The target was a copper chaperone from Betaproteobacteria, and the binder was an antibody Fv with a heavy chain (HC) and a light chain (LC).

Target sequence: MITLSVEKVKCGGCAANVKQAVLAKDPQAQVQVDVANKQVEIDSRLDGHTLATIVSQAGYPATLQA

Starting design: VH: QVQLVQSGAEVKKPGASVKVSCKGSGYTFTRYDMHWVRQAPGQRLEWIGEISPRFGSAKYNQKFKGRVTLTVDISASTAYMELSSLRSEDTAVYYCARNNTNGVYEELDIWGQGTLVTVSS VL: DVVMTQSPLSLPVTPGEPASISCRSSQSVYVPNVGYLLNWYLQKPGQSPQLLIYGASKRASGVPDRFSGSGSGTDFTLKISRVEAEDVGVYYCMQAVDDLYTFGQGTKVEIK

A model of the two together, with the target as the first chain:
């Protein structure tokens, strides 16, 4: 389970973009977006640094939380 | 079988509070967000808010201005909606509905049976 | 807030005939690389709402192919190619692009 901080996630449309970016790389992932806390939780076969890169490259700068 | 089963009808006086439960079964509770939607007699559906069971964090329709509290009990696979300072215009059927977290369209795919809350003096 | 406006609000139909319901949003519900966050629900008499169409045009599981959704920009349409008696109820569009999810007024479909 990976948690990313994503400051730009402010609405449902932002959440949809982030979910789509991750699912395009891992269709088996589970992605939960917490708009209130600007966090994204991901259950995926991909590692945290790869996921942070995917989300950042989609236009949502993301940092991996510890 | 995926189900959402809500608590029974409630009759309340103005100024009281009500807490409606919504128990999910047949799926992994923490992988779906729970939404609450109400419908006053003869009126359109109105979104109340959502809660993420994984985070316990909630987002609310500002119309309710702190009168609504959404919570979850993960061990019981149950979501709760508490509405305080009840008014007669809060008389409605209250629905829970789950959001497929991998559904990017925010579709509410499974709905509870509804809970009638009647607020009368 | 994104305001959803449906027309007509009441739609009496004869079984076997087509029906068409319009939904217009006050601003775009489009998300680049995803599509339209516009969903349709049917509430049959005495029942909870049920999902019919999501993403403007995708049928939910178990929904007959006589139901179709279309649209772009701010204008969306739900069509029933041949209305059946079981299709009576109130149809709602919903947008989910905003922080506040909003429904249209509903369109009541009934047999005349």
């Amino acid at each position: 389970m990976i948690t990313l901080s994503v400051e730009k996630v402010k609405c449902g449309g932002c959440a949809a973009n982030v979910k789509q970016a991750v699912l395009a790389k891992d269709p088996q992932a589970q992605v939960q977006v917490d708009v209130a806390n600007k966090q994204v939780e991901i259950d995926s076969r991909l590692d945290g640094h790869t996921l942070a890169t995917i989300v950042s490259q989609a236009g949502y700068p993301a940092t991996l939380q510890a | 079988q995926v189900q959402l089963v809500q608590s029974g009808a409630e009759v309340k006086k103005p100024g009281a509070s009500v807490k409606v439960s919504c128990k999910g079964s047949g799926y992994t509770f923490t992988r779906y967000d729970m939404h609450w939607v109400r419908q006053a007699p003869g009126q359109r559906l109105e979104w109340i808010g959502e809660i993420s069971p994984r985070f316990g964090s909630a987002k609310y329709n500002q119309k309710f201005k702190g009168r609504v509290t959404l919570t979850v009990d993960i061990s019981a696979s149950t979501a709760y909606m508490e509405l305080s300072s009840l008014r007669s215009e809060d008389t409605a059927v209250y629905y829970c509905a789950r959001n497929n977290t991998n559904g990017v369209y925010e579709e509410l795919d499974i709905w509870g049976q509804g809970t009638l809350v009647t607020v009368s003096s | 807030d994104v305001v959803m406006t449906q027309s007509p609000l009441s739609l009496p139909v004869t079984p076997g005939e087509p029906a068409s319901i319009s939904c217009r949003s006050s601003q775009s519900v489009y998300v680049p690389n995803v599509g339209y966050l516009l969903n349709w629900y049917l509430q049959k008499p005495g029942q909870s709402p049920q999902l019919l169409i999501y993403g403007a045009s995708k049928r939910a599981s178990g929904v007959p192919d006589r139901f179709s959704g279309s649209g772009s920009g701010t204008d969306f349409t739900l069509k029933i190619s041949r209305v059946e008696a079981e299709d009576v109820g109130v149809y709602y569009c919903m947008q989910a692009v905003d922080d506040l999810y909003t429904f249209g007024q509903g369109t009541k479909v009934e047999i005349k």

The site spanned a loop at K10 and C11, a helix from G12 to L23, and strands carrying Q30, Q32, D34, E41 and D43. Binder residues are marked HC or LC and numbered sequentially along each chain; unmarked residues are the target's. All structures and outcomes here are unverified predictions, computed rather than measured.

## Trial 1: LC D98E

LC D98 only grazed G12. Following LC D98E, the complex showed essentially unchanged predicted binding, so the start remained the current lead. The glutamate found no steady partner, though the LC P32 backbone gained a hydrogen bond to N17.

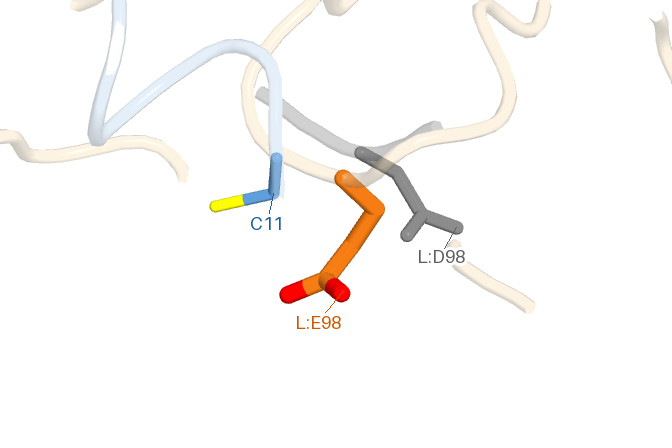
LC D98E near C11, with the old side chain gray, the new one orange and the target blue. In every panel, a dashed line is a polar contact in that particular model; the text counts only contacts that most of the models share.

## Trial 2: HC T101Q

HC T101 rested against Q32. Next to the current lead, the glutamine variant was predicted to bind better, and replaced it. The glutamine made no steady contact, but the binder shifted: HC R31 gained hydrogen bonds to Q30 and the Q28 backbone, while HC R54 lost its E41 salt bridge. Removing the branched threonine may have let CDR-H3 settle differently.

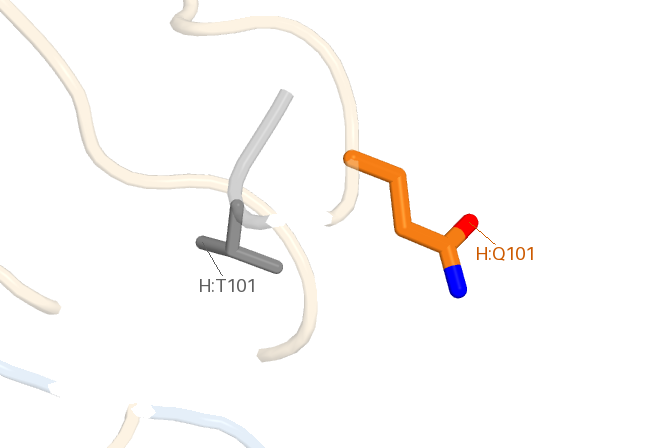
HC T101Q, with the old binder overlaid on the new pose.

## Trial 3: HC V104Y

HC V104 lay against K19 and Q20. The prediction was that tyrosine weakened binding. The ring contacted Q20 and L23, while HC N102 lost its packing against L23, suggesting that the added bulk displaced a useful neighbor.

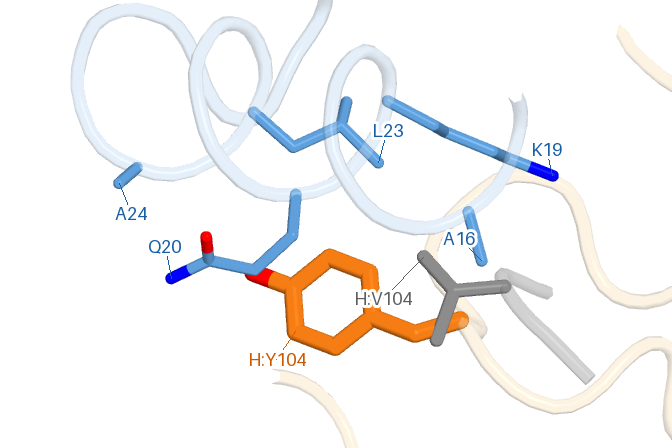
HC V104Y near K19, Q20 and L23.

## Trial 4: LC V97L

LC V97 sat against G12. For leucine, the model gave much the same binding. It met the same glycine, so the extra carbon apparently added little.

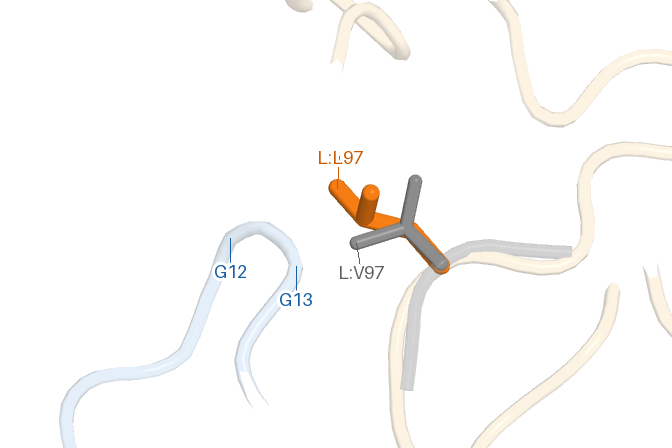
LC V97L beside G12 and G13.

## Trial 5: LC D98E

In the current lead, LC D98 now contacted G12, G13 and V35 and hydrogen-bonded to the backbone of G13, C14 and A15. Following the swap to glutamate, predicted binding was about unchanged. Those bonds disappeared, but a backbone bond between LC V97 and G13 may have compensated.

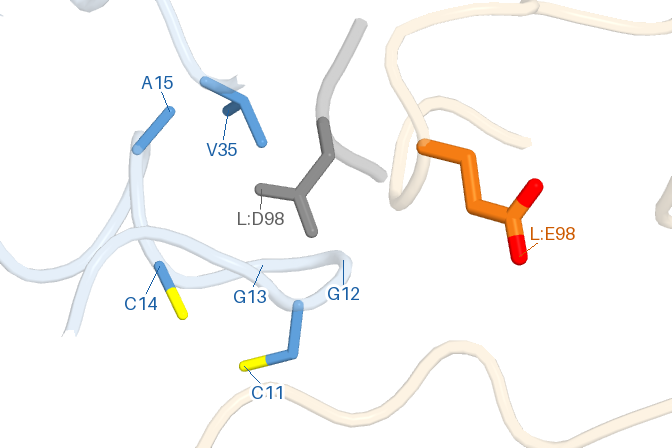
LC D98E with C11 through A15 and V35.

## Trial 6: HC D33N + LC D99E

HC D33 grazed Q32, while LC D99 hydrogen-bonded to the V35 backbone, close to the similarly negative D34. This variant was predicted to bind better than the current lead, and both swaps were carried forward.

In a shifted pose, HC N33 hydrogen-bonded to Q32 and the V33 backbone, LC E99 lay against K10 and C11, and HC R31 formed a salt bridge with D43. Asparagine can donate hydrogen bonds, unlike charged aspartate, and moving an acid away from D34 probably eased repulsion. Neither swap was tested alone.

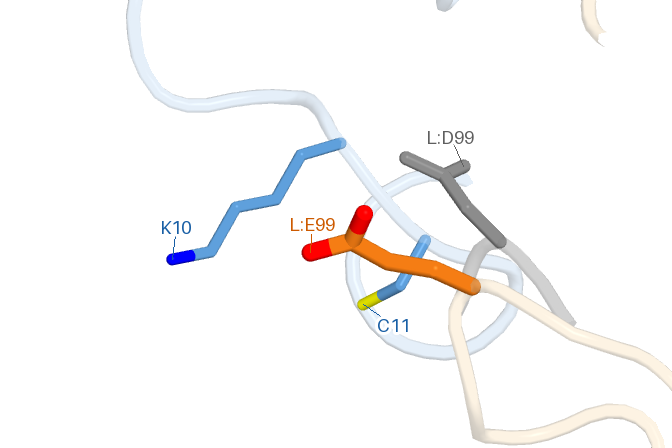
LC D99E near K10 and C11, with the old binder overlaid on the new pose.

## Trial 7: HC Y32R + HC G103S

HC Y32 brushed Q32, and the HC G103 backbone hydrogen-bonded to K19. The swaps were expected to leave binding about the same. The arginine only brushed Q30 and the serine lost the K19 bond, but a new salt bridge from HC R54 to D43 perhaps offset the losses.

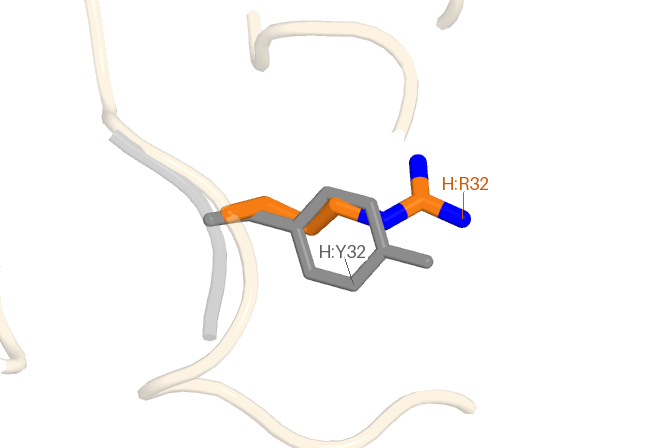
HC Y32R, with the old binder overlaid on the new pose.

## Trial 8: HC N100D + HC Q101D

Both old residues lightly touched K19, and HC Q101 also skimmed V31, Q32 and V33. The model returned roughly unaltered binding. Neither aspartate held a steady contact, which may explain why two added charges were tolerated.

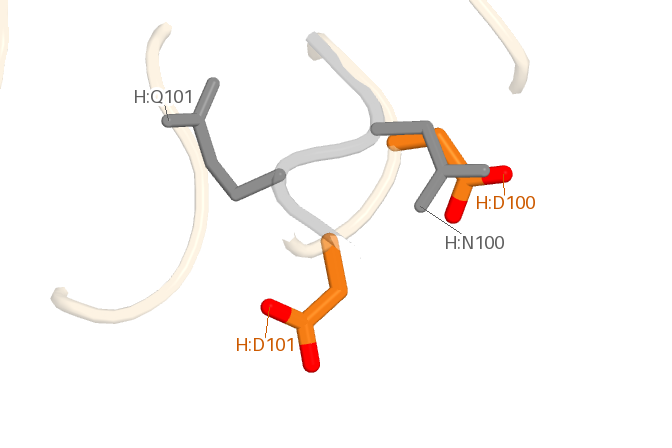
HC N100D + HC Q101D, with the old binder overlaid on the new pose.

## Trial 9: HC Q101E

HC Q101, with those same faint contacts, was now swapped alone. With glutamate in place, the complex showed similar predicted binding. The new side chain had no steady partner, suggesting that trial 2 owed more to losing threonine than to gaining an amide.

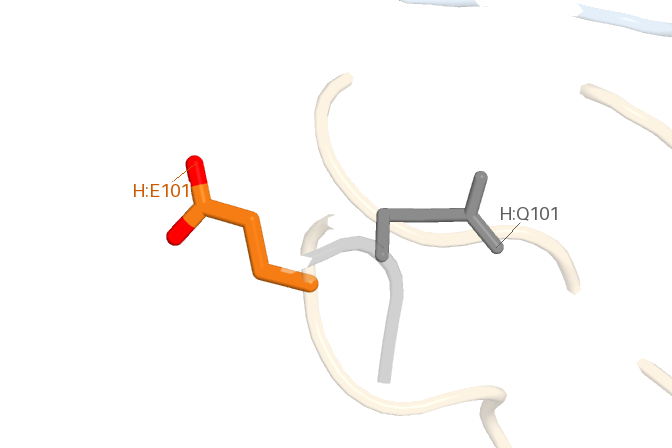
HC Q101E, with the old binder overlaid on the new pose.

## Trial 10: HC R31T

HC R31 hydrogen-bonded to Q30 and formed a salt bridge with D43. Next to the current lead, the threonine variant bound worse in the model. Short and neutral, threonine merely grazed Q30. HC R54 paired with D43 in the shifted pose, but apparently could not make up the loss.

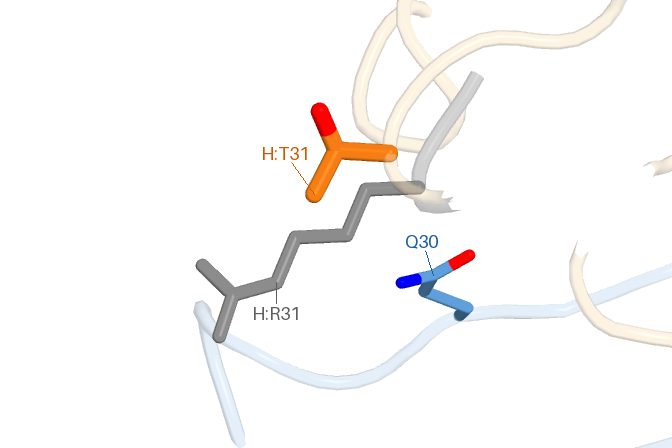
HC R31T near Q30, with the old binder overlaid on the new pose.

## Trial 11: HC Q101D + LC Y101H

HC Q101 skimmed K19 and the strand around Q32, while LC Y101 rested on G12. The prediction was that these swaps left binding about level. Neither new residue kept a steady contact, so the tyrosine's packing seemed dispensable.

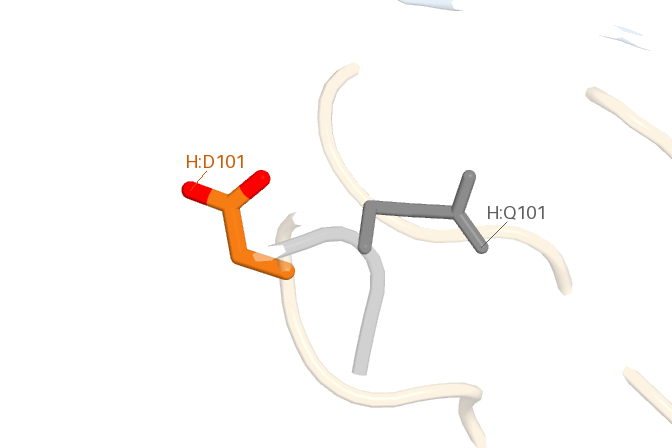
HC Q101D, with the old binder overlaid on the new pose.

## Trial 12: LC L37Q + LC E99Y

LC L37 packed against A16, and LC E99 against K10 and C11. The model gave impaired binding for this pair. The glutamine scarcely reached A16, and the tyrosine had no steady partner. Losing either nonpolar packing or an acid near K10 could have been responsible.

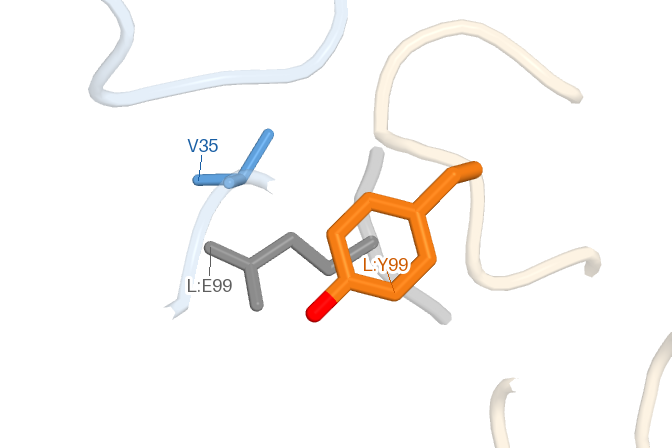
LC E99Y near V35, with the old binder overlaid on the new pose.

## Trial 13: LC V34R

LC V34 nestled against A16 and Q20. Following the swap to arginine, predicted binding was greatly impaired. Arginine kept both contacts and added a hydrogen bond to the A16 backbone, but the binder shifted and HC R31 lost D43. Neutral trials lost that bridge too, so the likelier cost was fitting a long, charged side chain against the helix.

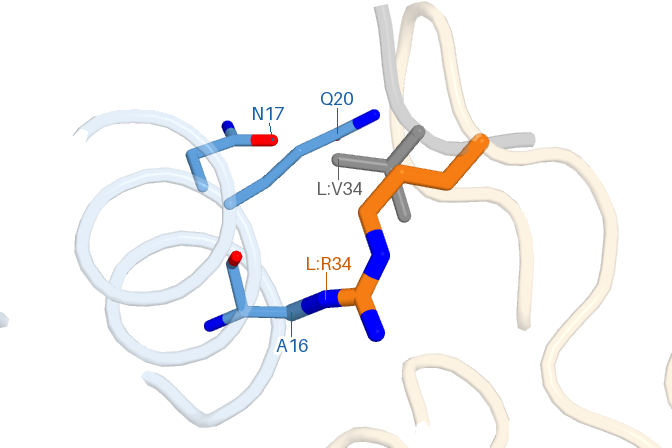
LC V34R with A16, N17 and Q20.

## Trial 14: HC N99L

HC N99 made only glancing contact with K19. The leucine variant was predicted to bind better than the current lead and took its place. Leucine touched K19 just as lightly, so the contacts did not explain the gain.

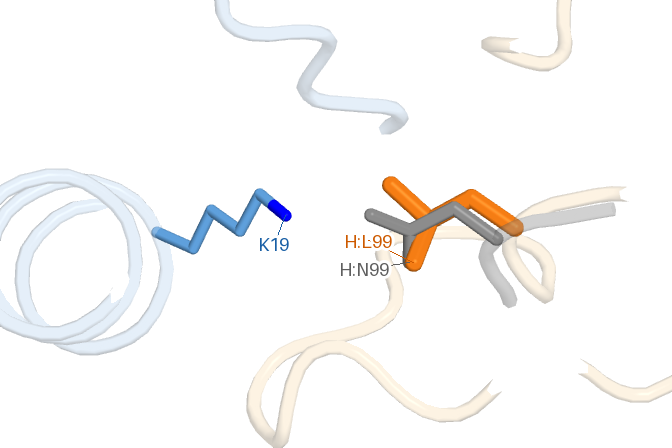
HC N99L beside K19.

## Trial 15: HC E50Q

HC E50 just reached V35. Glutamine here was expected to weaken binding. It made no steady contact, and HC K59 lost its hydrogen bond to the K10 backbone. The acid may have held that lysine in position.

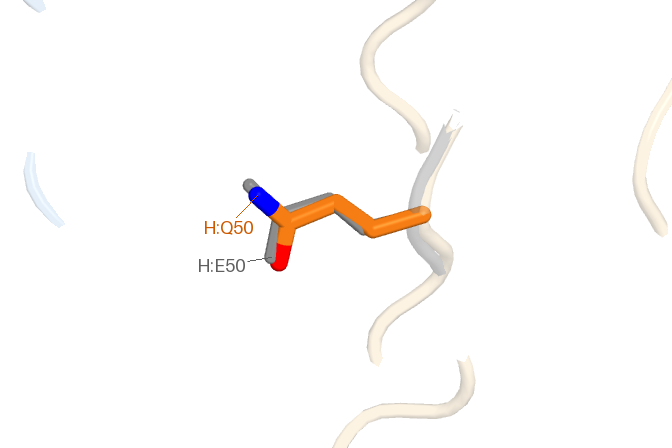
HC E50Q, with the old binder overlaid on the new pose.

## Trial 16: LC V31H + LC A96L

LC V31 brushed G13 and N17, and LC A96 brushed G12 and G13. The model returned severely impaired binding. The histidine hydrogen-bonded to N17 and the G13 backbone, while the leucine found no steady partner. The binder shifted, and HC T30, HC R31 and HC N33 each lost a hydrogen bond to the target. Extra bulk at either position may have pushed it out of register.

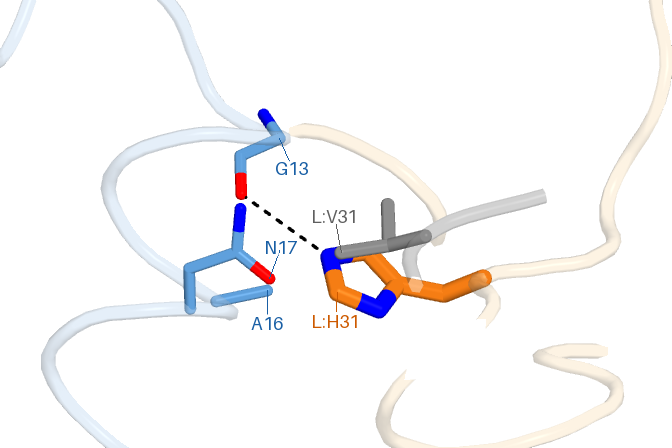
LC V31H with G13, A16 and N17.

## The final design

The best design came from trial 14 and carried HC D33N + HC N99L + HC T101Q + LC D99E. It was predicted to bind far better than the start, with a confidently modelled interface.

Final design: VH: QVQLVQSGAEVKKPGASVKVSCKGSGYTFTRYNMHWVRQAPGQRLEWIGEISPRFGSAKYNQKFKGRVTLTVDISASTAYMELSSLRSEDTAVYYCARLNQNGVYEELDIWGQGTLVTVSS VL: DVVMTQSPLSLPVTPGEPASISCRSSQSVYVPNVGYLLNWYLQKPGQSPQLLIYGASKRASGVPDRFSGSGSGTDFTLKISRVEAEDVGVYYCMQAVDELYTFGQGTKVEIK

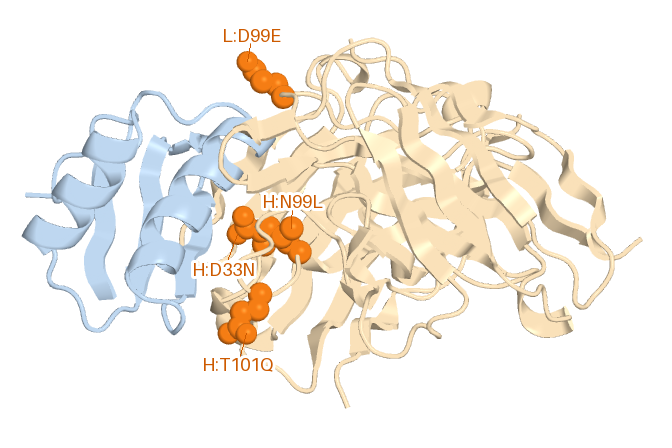
The final complex, with the target pale blue, the binder pale orange and side chains that differ from the start as orange spheres.

Along the target's strands, the predictions favored polar partners: arginines at HC 31 and HC 54 for D43 and E41, and an amide at HC 33 for Q32 and the V33 backbone. Near K10, they favored glutamate at LC 99, though its gain was shared with HC D33N, and an acid at HC 50, possibly supporting HC K59.

Against the helix, they favored modest nonpolar side chains at LC 34, HC 104 and probably LC 37, with HC N102 and HC E106 engaging K19. Within CDR-H3, leucine was preferred at HC 99, and glutamine or an acid suited HC 101. The main thing to avoid was added bulk facing the helix, where the largest predicted losses came despite new hydrogen bonds.